Sequence variants of a minibinder against a DUF2642 domain-containing protein

The target is a DUF2642 domain-containing protein from Bacillaceae.

Target sequence: MTKEIKIDNKKGGKKMNYDLFIVLSGLLGRTVTVSTDFAPVTGILSSIQFDYIVINEAAGTVVFVPTLAINSVREPI

Starting binder sequence: SAEVLAKLLARTVKLVNMVDDGEPDQKGLVKTADDIIKAAKNPEDKKKAEEVKKIIEEMAKVGNNDKDKLIDLAEDDIPIVLKMLNAQ

Nothing here was measured in a lab, so the structures and the effect of each mutation are all computed predictions.

1. Candidate Ala6His/Lys83Asp has much higher predicted affinity than the starting design. In binder helix 1, Ala6 only grazes target Ser25, whereas the longer, polar histidine lies against it and forms a hydrogen bond. In helix 4, Lys83 has no consistent partner and Asp83 just brushes target Gln49. Target Phe50 also gains contact with binder Glu75 and loses it with binder Leu82. His6 looks the likelier contributor, but neither mutation is tested alone. Both go into the template, meaning the best design so far, on which the next candidate is built.

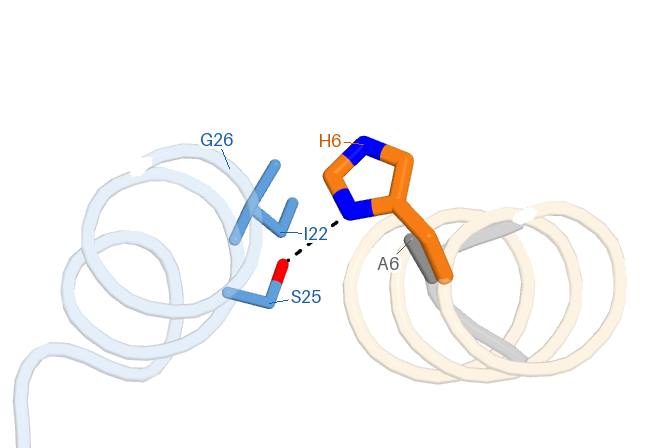
Ala6His near target Ile22, Ser25 and Gly26, with the old side chain in gray, the new one in orange and target residues in blue. The close-ups each come from a single predicted structure, whose polar contacts are dashed; some don't hold up in repeat predictions, and the text doesn't count them.

2. As a result of Asn17Tyr/Asn86Ala, predicted affinity decreases sharply. In the template, Asn17 on helix 1 hydrogen-bonds to target Asp19, while Asn86 on helix 4 rests against target Ser47 and Ile48 and bonds to the Ile48 backbone. The candidate cannot be placed reliably on the target, so its contacts are unknown. Disturbing a polar anchor on each helix is a plausible cause, and the template keeps both asparagines.

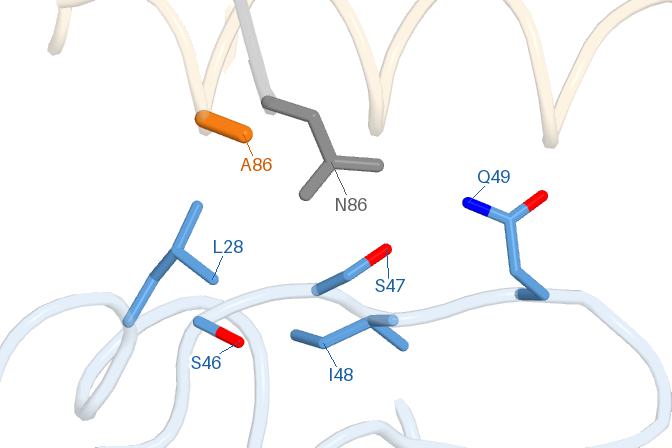
Asn86Ala with target Leu28 and the stretch from Ser46 to Gln49.

3. For the binder in complex with the target, Pro79Arg is predicted to be an affinity-enhancing change. Both residues sit against target Phe50, so the contacts do not explain the gain. Position 79 lies in helix 4, and proline lacks the backbone NH needed for regular helical hydrogen bonding, so arginine may simply make a better helix. This candidate becomes the template.

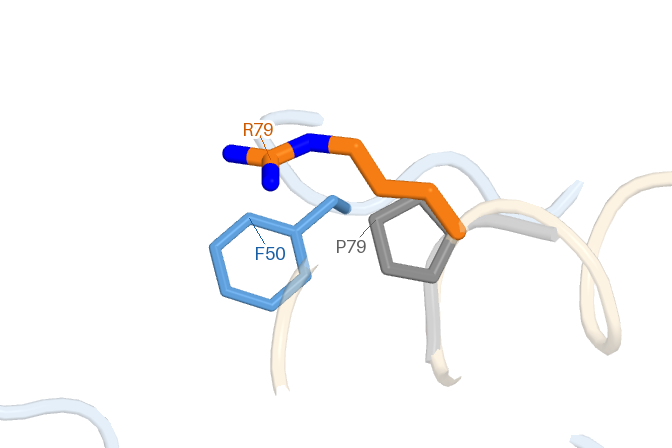
Pro79Arg beside target Phe50.

4. Modelled binding by Leu9Arg/Asn17Leu trails that of the template by a wide margin, and the pair is dropped. Binder Leu9, on helix 1, normally meets the ring of target Phe21, and binder Asn17 bonds to target Asp19. No dependable complex emerges with the replacements. Each reverses the local chemistry, putting a charge at a hydrophobic contact and a hydrocarbon at a polar one, so either could be responsible.

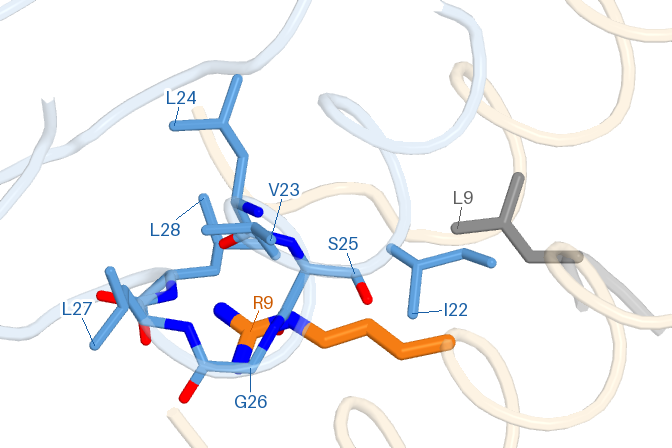
Leu9Arg, with the candidate laid onto the earlier design's pose, near target residues Ile22 through Leu28.

5. After Ala10Ser/Glu75Tyr, predicted affinity for the target is greatly reduced. Binder Ser10 skims target Ile22 just as alanine does. On helix 4, Tyr75 preserves the glutamate's hydrogen bond to target Tyr18 and its packing with target Tyr18 and Phe50. The differences appear elsewhere, as binder Asn17 loses its bond to target Asp19 and binder Asp20 settles against target Lys15. The bulky ring may shift how the binder sits, although the serine cannot be cleared. Neither is kept.

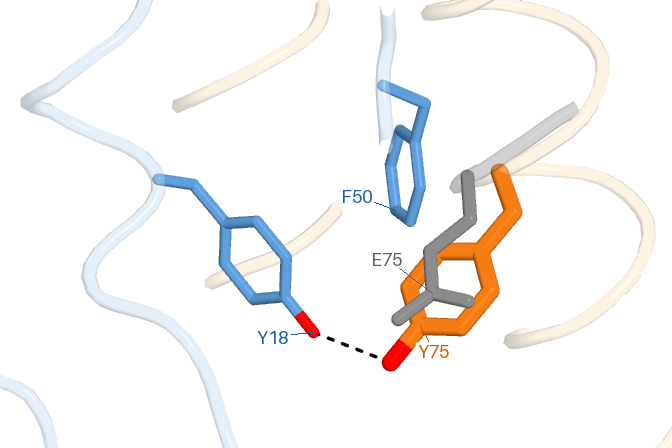
Glu75Tyr alongside target Tyr18 and Phe50.

6. With His6Asn/Leu82Val present, the binder's hold on the target is expected to loosen considerably. Asn6 hardly reaches target Ser25, which histidine rests against. On helix 4, Leu82 spans target Phe21 and Ile48, but the shorter valine reaches only Ile48. Both mutations seem to pull surface out of the interface, and a new contact between binder Val13 and target Asp19 does not make up for it. The template stays as it is.

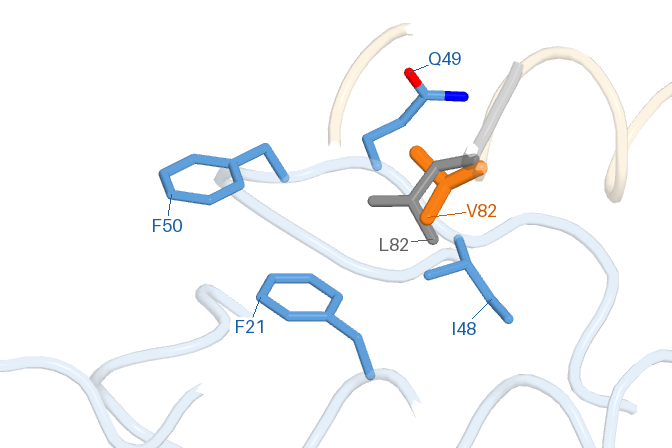
Leu82Val with target Phe21, Ile48, Gln49 and Phe50.

7. Candidate Leu9Gln has far lower predicted affinity than the template and is set aside. Leucine lies against target Phe21, while the glutamine version has no well-defined binding mode. Since this is a single mutation, the loss belongs to binder position 9. Glutamine is uncharged and roughly the size of leucine, which suggests that the problem is a polar amide where the target's ring favors hydrocarbon.

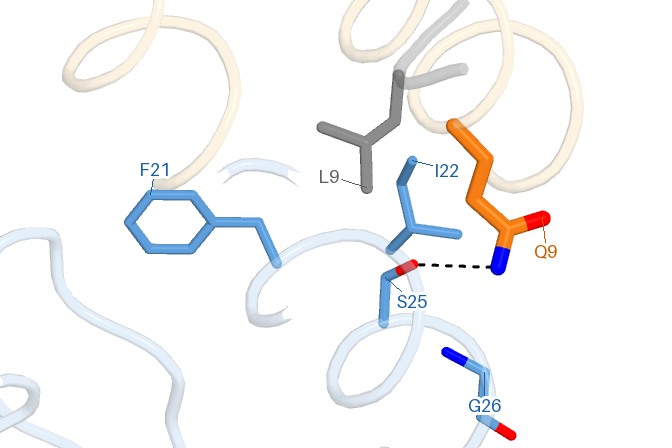
Leu9Gln near target Phe21, Ile22, Ser25 and Gly26.

8. As a result of Leu9Tyr/Arg79Leu, computed affinity falls steeply, and neither mutation is retained. The template uses Leu9 against target Phe21 and Arg79 against target Phe50, but the candidate's placement is too uncertain to read contacts from. Given the sensitivity of position 9 in candidate 7, the larger, hydroxyl-bearing tyrosine is the first suspect. A cost from losing Arg79 remains possible.

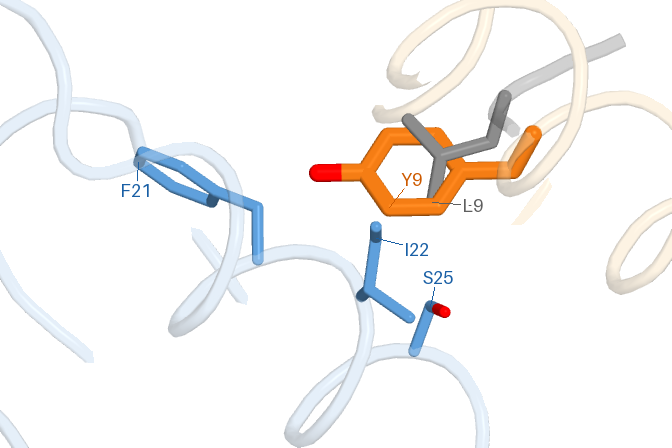
Leu9Tyr with target Phe21, Ile22 and Ser25.

9. In the modelled complex, Val16Tyr/Glu75Ile is a strongly affinity-reducing change. Binder position 16, on helix 1, touches target Tyr18 as either valine or tyrosine. Ile75 still meets target Phe50 but gives up both the packing and the hydrogen bond with Tyr18, having no side-chain acceptor for its hydroxyl. That loss may matter, as may the extra bulk at 16. The template is unchanged.

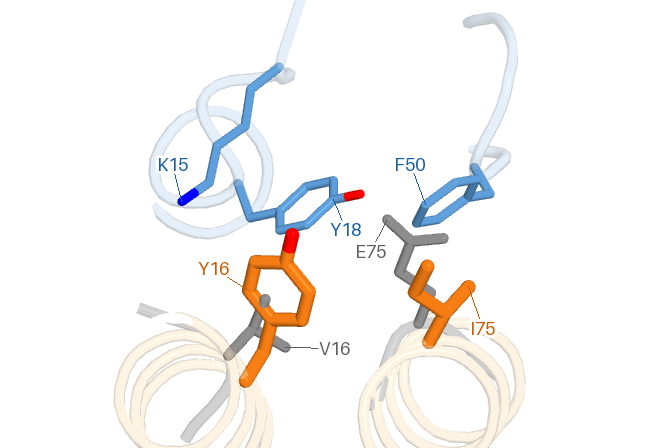
Val16Tyr/Glu75Ile near target Lys15, Tyr18 and Phe50.

10. Predicted binding by Glu75Phe trails that of the template, so glutamate stays. Phenylalanine maintains contact with target Tyr18 and Phe50 but cannot make the hydrogen bond to Tyr18, and binder Ile78 also comes away from that ring. Binder His6 gains a bond to the backbone of target Ser25, and binder Ala10 closes up on target Ile22, without recovering the loss. Hydrophobic contact at 75 appears to be an incomplete substitute for a carboxylate.

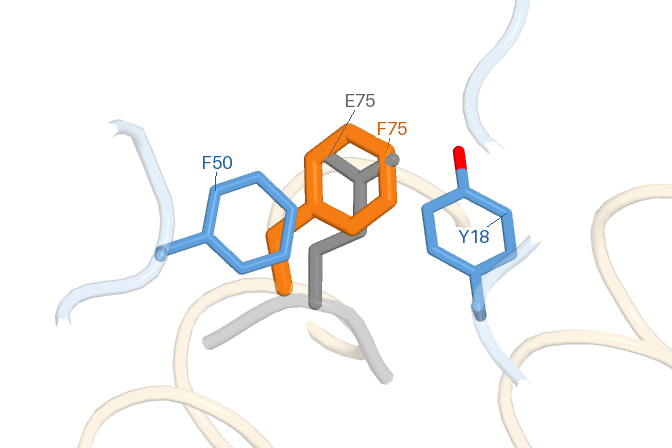
Glu75Phe next to target Tyr18 and Phe50.

11. After His6Tyr/Val16Ile, predicted affinity is essentially unchanged. Tyr6 lies against target Ser25 and bonds to its backbone, and Ile16 keeps the contact with target Tyr18. Binder Leu9 and Val13 pick up target Ile22 and Asp19 respectively, and binder Asn86 bonds to target Ser47, while binder Ile78 loses target Tyr18. Both swaps preserve the general character of the side chain and seem tolerated, though opposing effects could be cancelling. They are not carried forward.

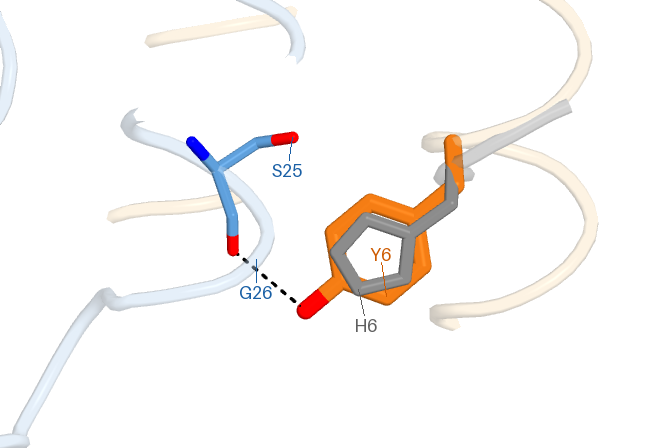
His6Tyr beside target Ser25 and Gly26.

12. With His6Lys/Leu9Glu in place, the binder's grip is expected to loosen greatly, and the pair is discarded. The template's His6 and Leu9 contact target Ser25 and Phe21, but no trustworthy arrangement is found for their replacements. Burying a carboxylate against a phenyl ring means stripping away its water with little in return, so Glu9 is the likelier cause, in line with the other mutations at 9.

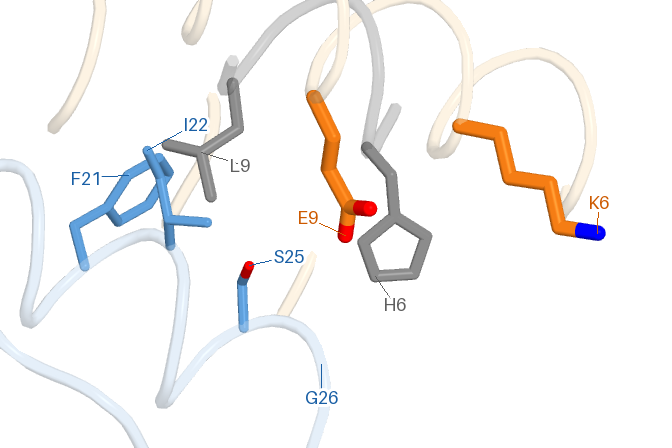
His6Lys/Leu9Glu with target Phe21, Ile22, Ser25 and Gly26.

13. Candidate Val13Tyr has much lower computed affinity than the template. Val13, on binder helix 1, nestles against target Tyr18 and Ile22, which are about one helical turn apart. With tyrosine there, the binder has no clear position on the target. The space probably cannot take a large ring without pushing the two helices apart. Valine stays.

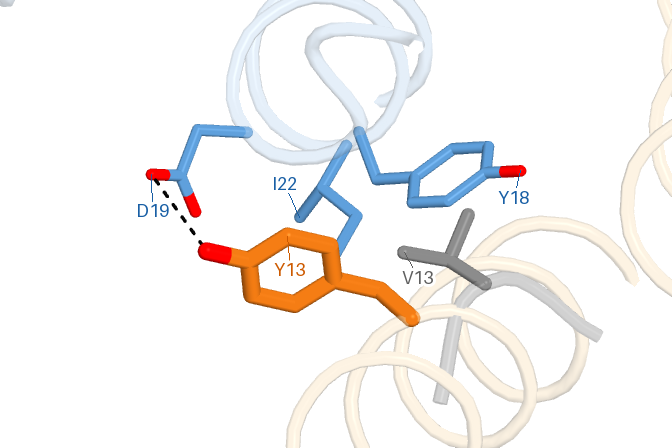
Val13Tyr near target Tyr18, Asp19 and Ile22.

14. As a result of Ile78Tyr, predicted affinity decreases drastically. Ile78, on binder helix 4, fits among the rings of target Tyr18, Phe21 and Phe50, whereas the tyrosine candidate yields no reliable complex. An aromatic cluster does not necessarily have room for another ring, and this one appears to prefer a compact aliphatic side chain. The template keeps isoleucine.

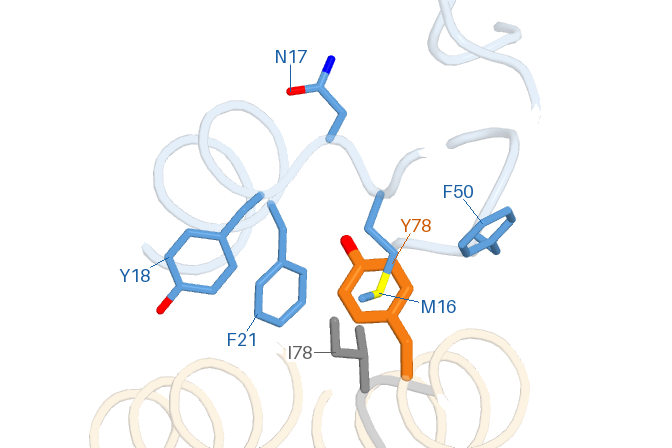
Ile78Tyr with target Met16, Asn17, Tyr18, Phe21 and Phe50.

15. For the bound complex, His6Lys/Val13Ser is predicted to be an affinity-reducing change, and it is not adopted. Lys6 still rests on target Ser25, Ser13 still meets target Tyr18 and Ile22, and binder Arg79 adds a salt bridge to target Asp51. No lost partner explains the decline, though serine offers less hydrophobic surface than valine. Since Lys6 allows a defined complex here, the larger drop in candidate 12 probably owes more to Leu9Glu.

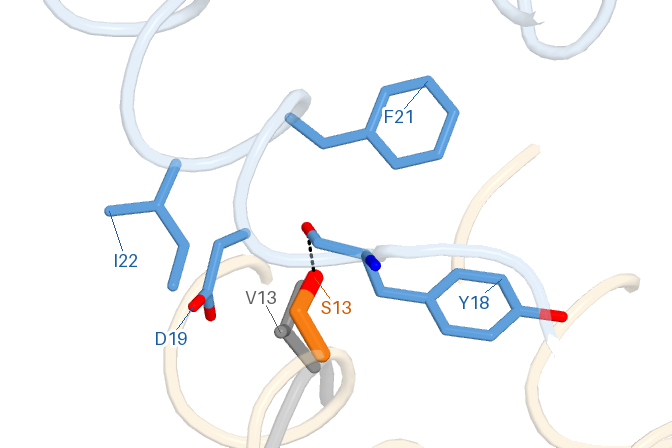
Val13Ser alongside target Tyr18, Asp19, Phe21 and Ile22.

16. Modelled binding by Leu82Asn falls far behind that of the template, so leucine remains. Binder Leu82 bridges Phe21 on the target's helix and Ile48 on its strand, and with asparagine the binding mode becomes uncertain. Asparagine has a similar branched shape but is polar. Together with candidate 6, this suggests that the position needs both hydrophobicity and reach.

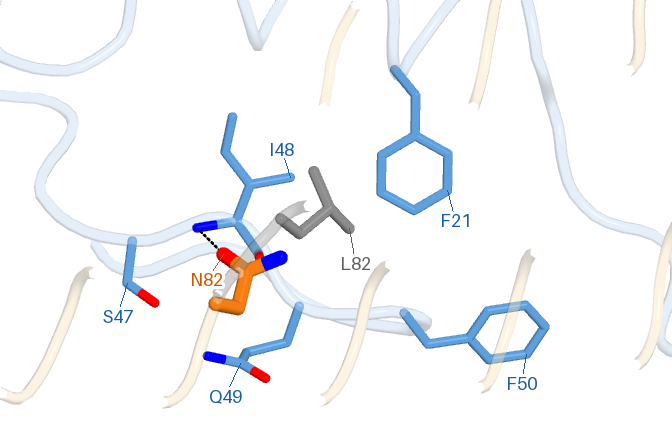
Leu82Asn with target Phe21 and the stretch from Ser47 to Phe50.

17. After Val13Leu/Ile78Val, computed affinity is severely reduced. Leu13 adds target Phe21 to its contacts with Tyr18 and Ile22, while Val78 loses target Tyr18 and Phe21 and holds only Phe50. Binder Val16 leaves target Tyr18, and the hydrogen bonds from binder Asn17 and Glu75 disappear, although binder Asp21 gains a salt bridge to target Lys15. Moving bulk from one helix to the other seems to reseat the binder, even with such conservative swaps. Neither is kept.

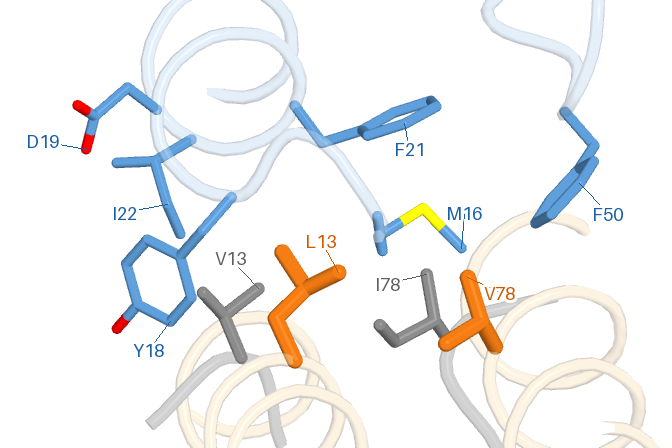
Val13Leu/Ile78Val among target residues including Tyr18, Phe21, Ile22 and Phe50.

18. With Met18Lys/Glu75Asp present, the binder's hold is expected to tighten. Binder position 18, on helix 1, makes no lasting target contact as either residue. Asp75 preserves the hydrogen bond to target Tyr18 and the packing with target Tyr18 and Phe50. Binder Ala10 now sits against target Ile22, and binder Asn86 bonds to target Ser47. The shorter acid may allow a closer fit, but an indirect effect of Lys18 cannot be excluded. Both join the template.

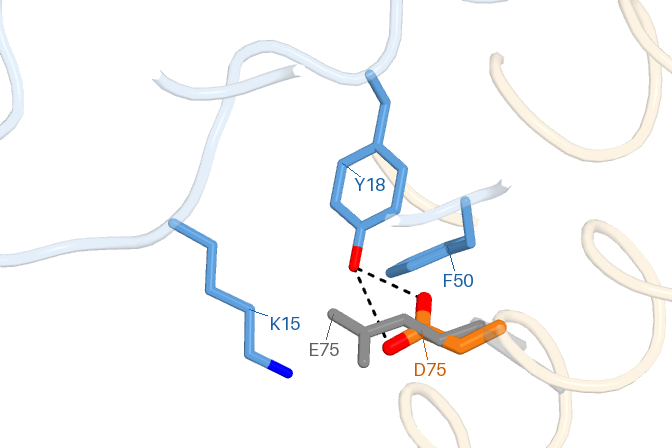
Glu75Asp near target Lys15, Tyr18 and Phe50.

The best design overall is candidate 18, which carries Ala6His/Met18Lys/Glu75Asp/Pro79Arg/Lys83Asp relative to the start. Its predicted binding is far better than the starting design's, and its interface is modelled with confidence.

Final binder sequence: SAEVLHKLLARTVKLVNKVDDGEPDQKGLVKTADDIIKAAKNPEDKKKAEEVKKIIEEMAKVGNNDKDKLIDLADDDIRIVLDMLNAQ

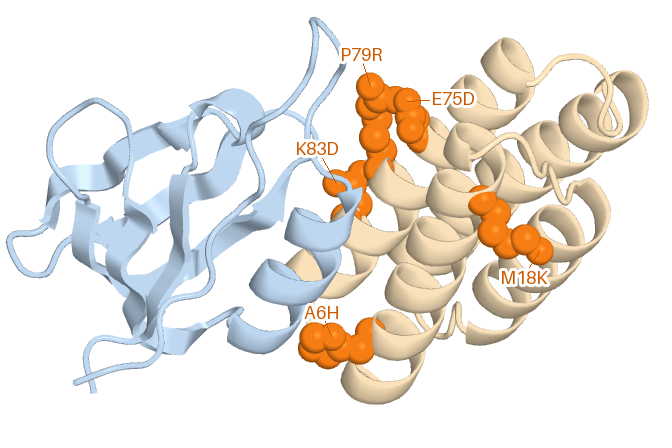
The whole final complex, with the target in pale blue, the binder in pale orange and side chains that differ from the start as orange spheres.

Against this target, the predictions favor a closely fitted aliphatic core on binder helices 1 and 4. Binder Leu9 covers target Phe21, Val13 meets target Tyr18 and Ile22, Ile78 sits among target Tyr18, Phe21 and Phe50, and Leu82 reaches from target Phe21 to Ile48 and Gln49. Each of these binder positions has a single mutation that sharply lowers predicted affinity, through a polar amide at 9 or 82 or a tyrosine at 13 or 78. Binder Ala10 and Val16 complete the patch.

Around that core, the predictions favor hydrogen-bonding side chains. The best supported is an acid at binder position 75, facing target Tyr18. Evidence from paired mutations also points to histidine or tyrosine at 6 for target Ser25, asparagine at 17 for target Asp19, and asparagine at 86 for target Ser47 and the Ile48 backbone. At binder position 79, beside target Phe50, arginine is preferred to proline. The changes they disfavor are polar or charged groups in the core, large rings in place of its compact side chains, shifting bulk from 78 to 13, and trading the surrounding hydrogen bonds for hydrophobic contact alone.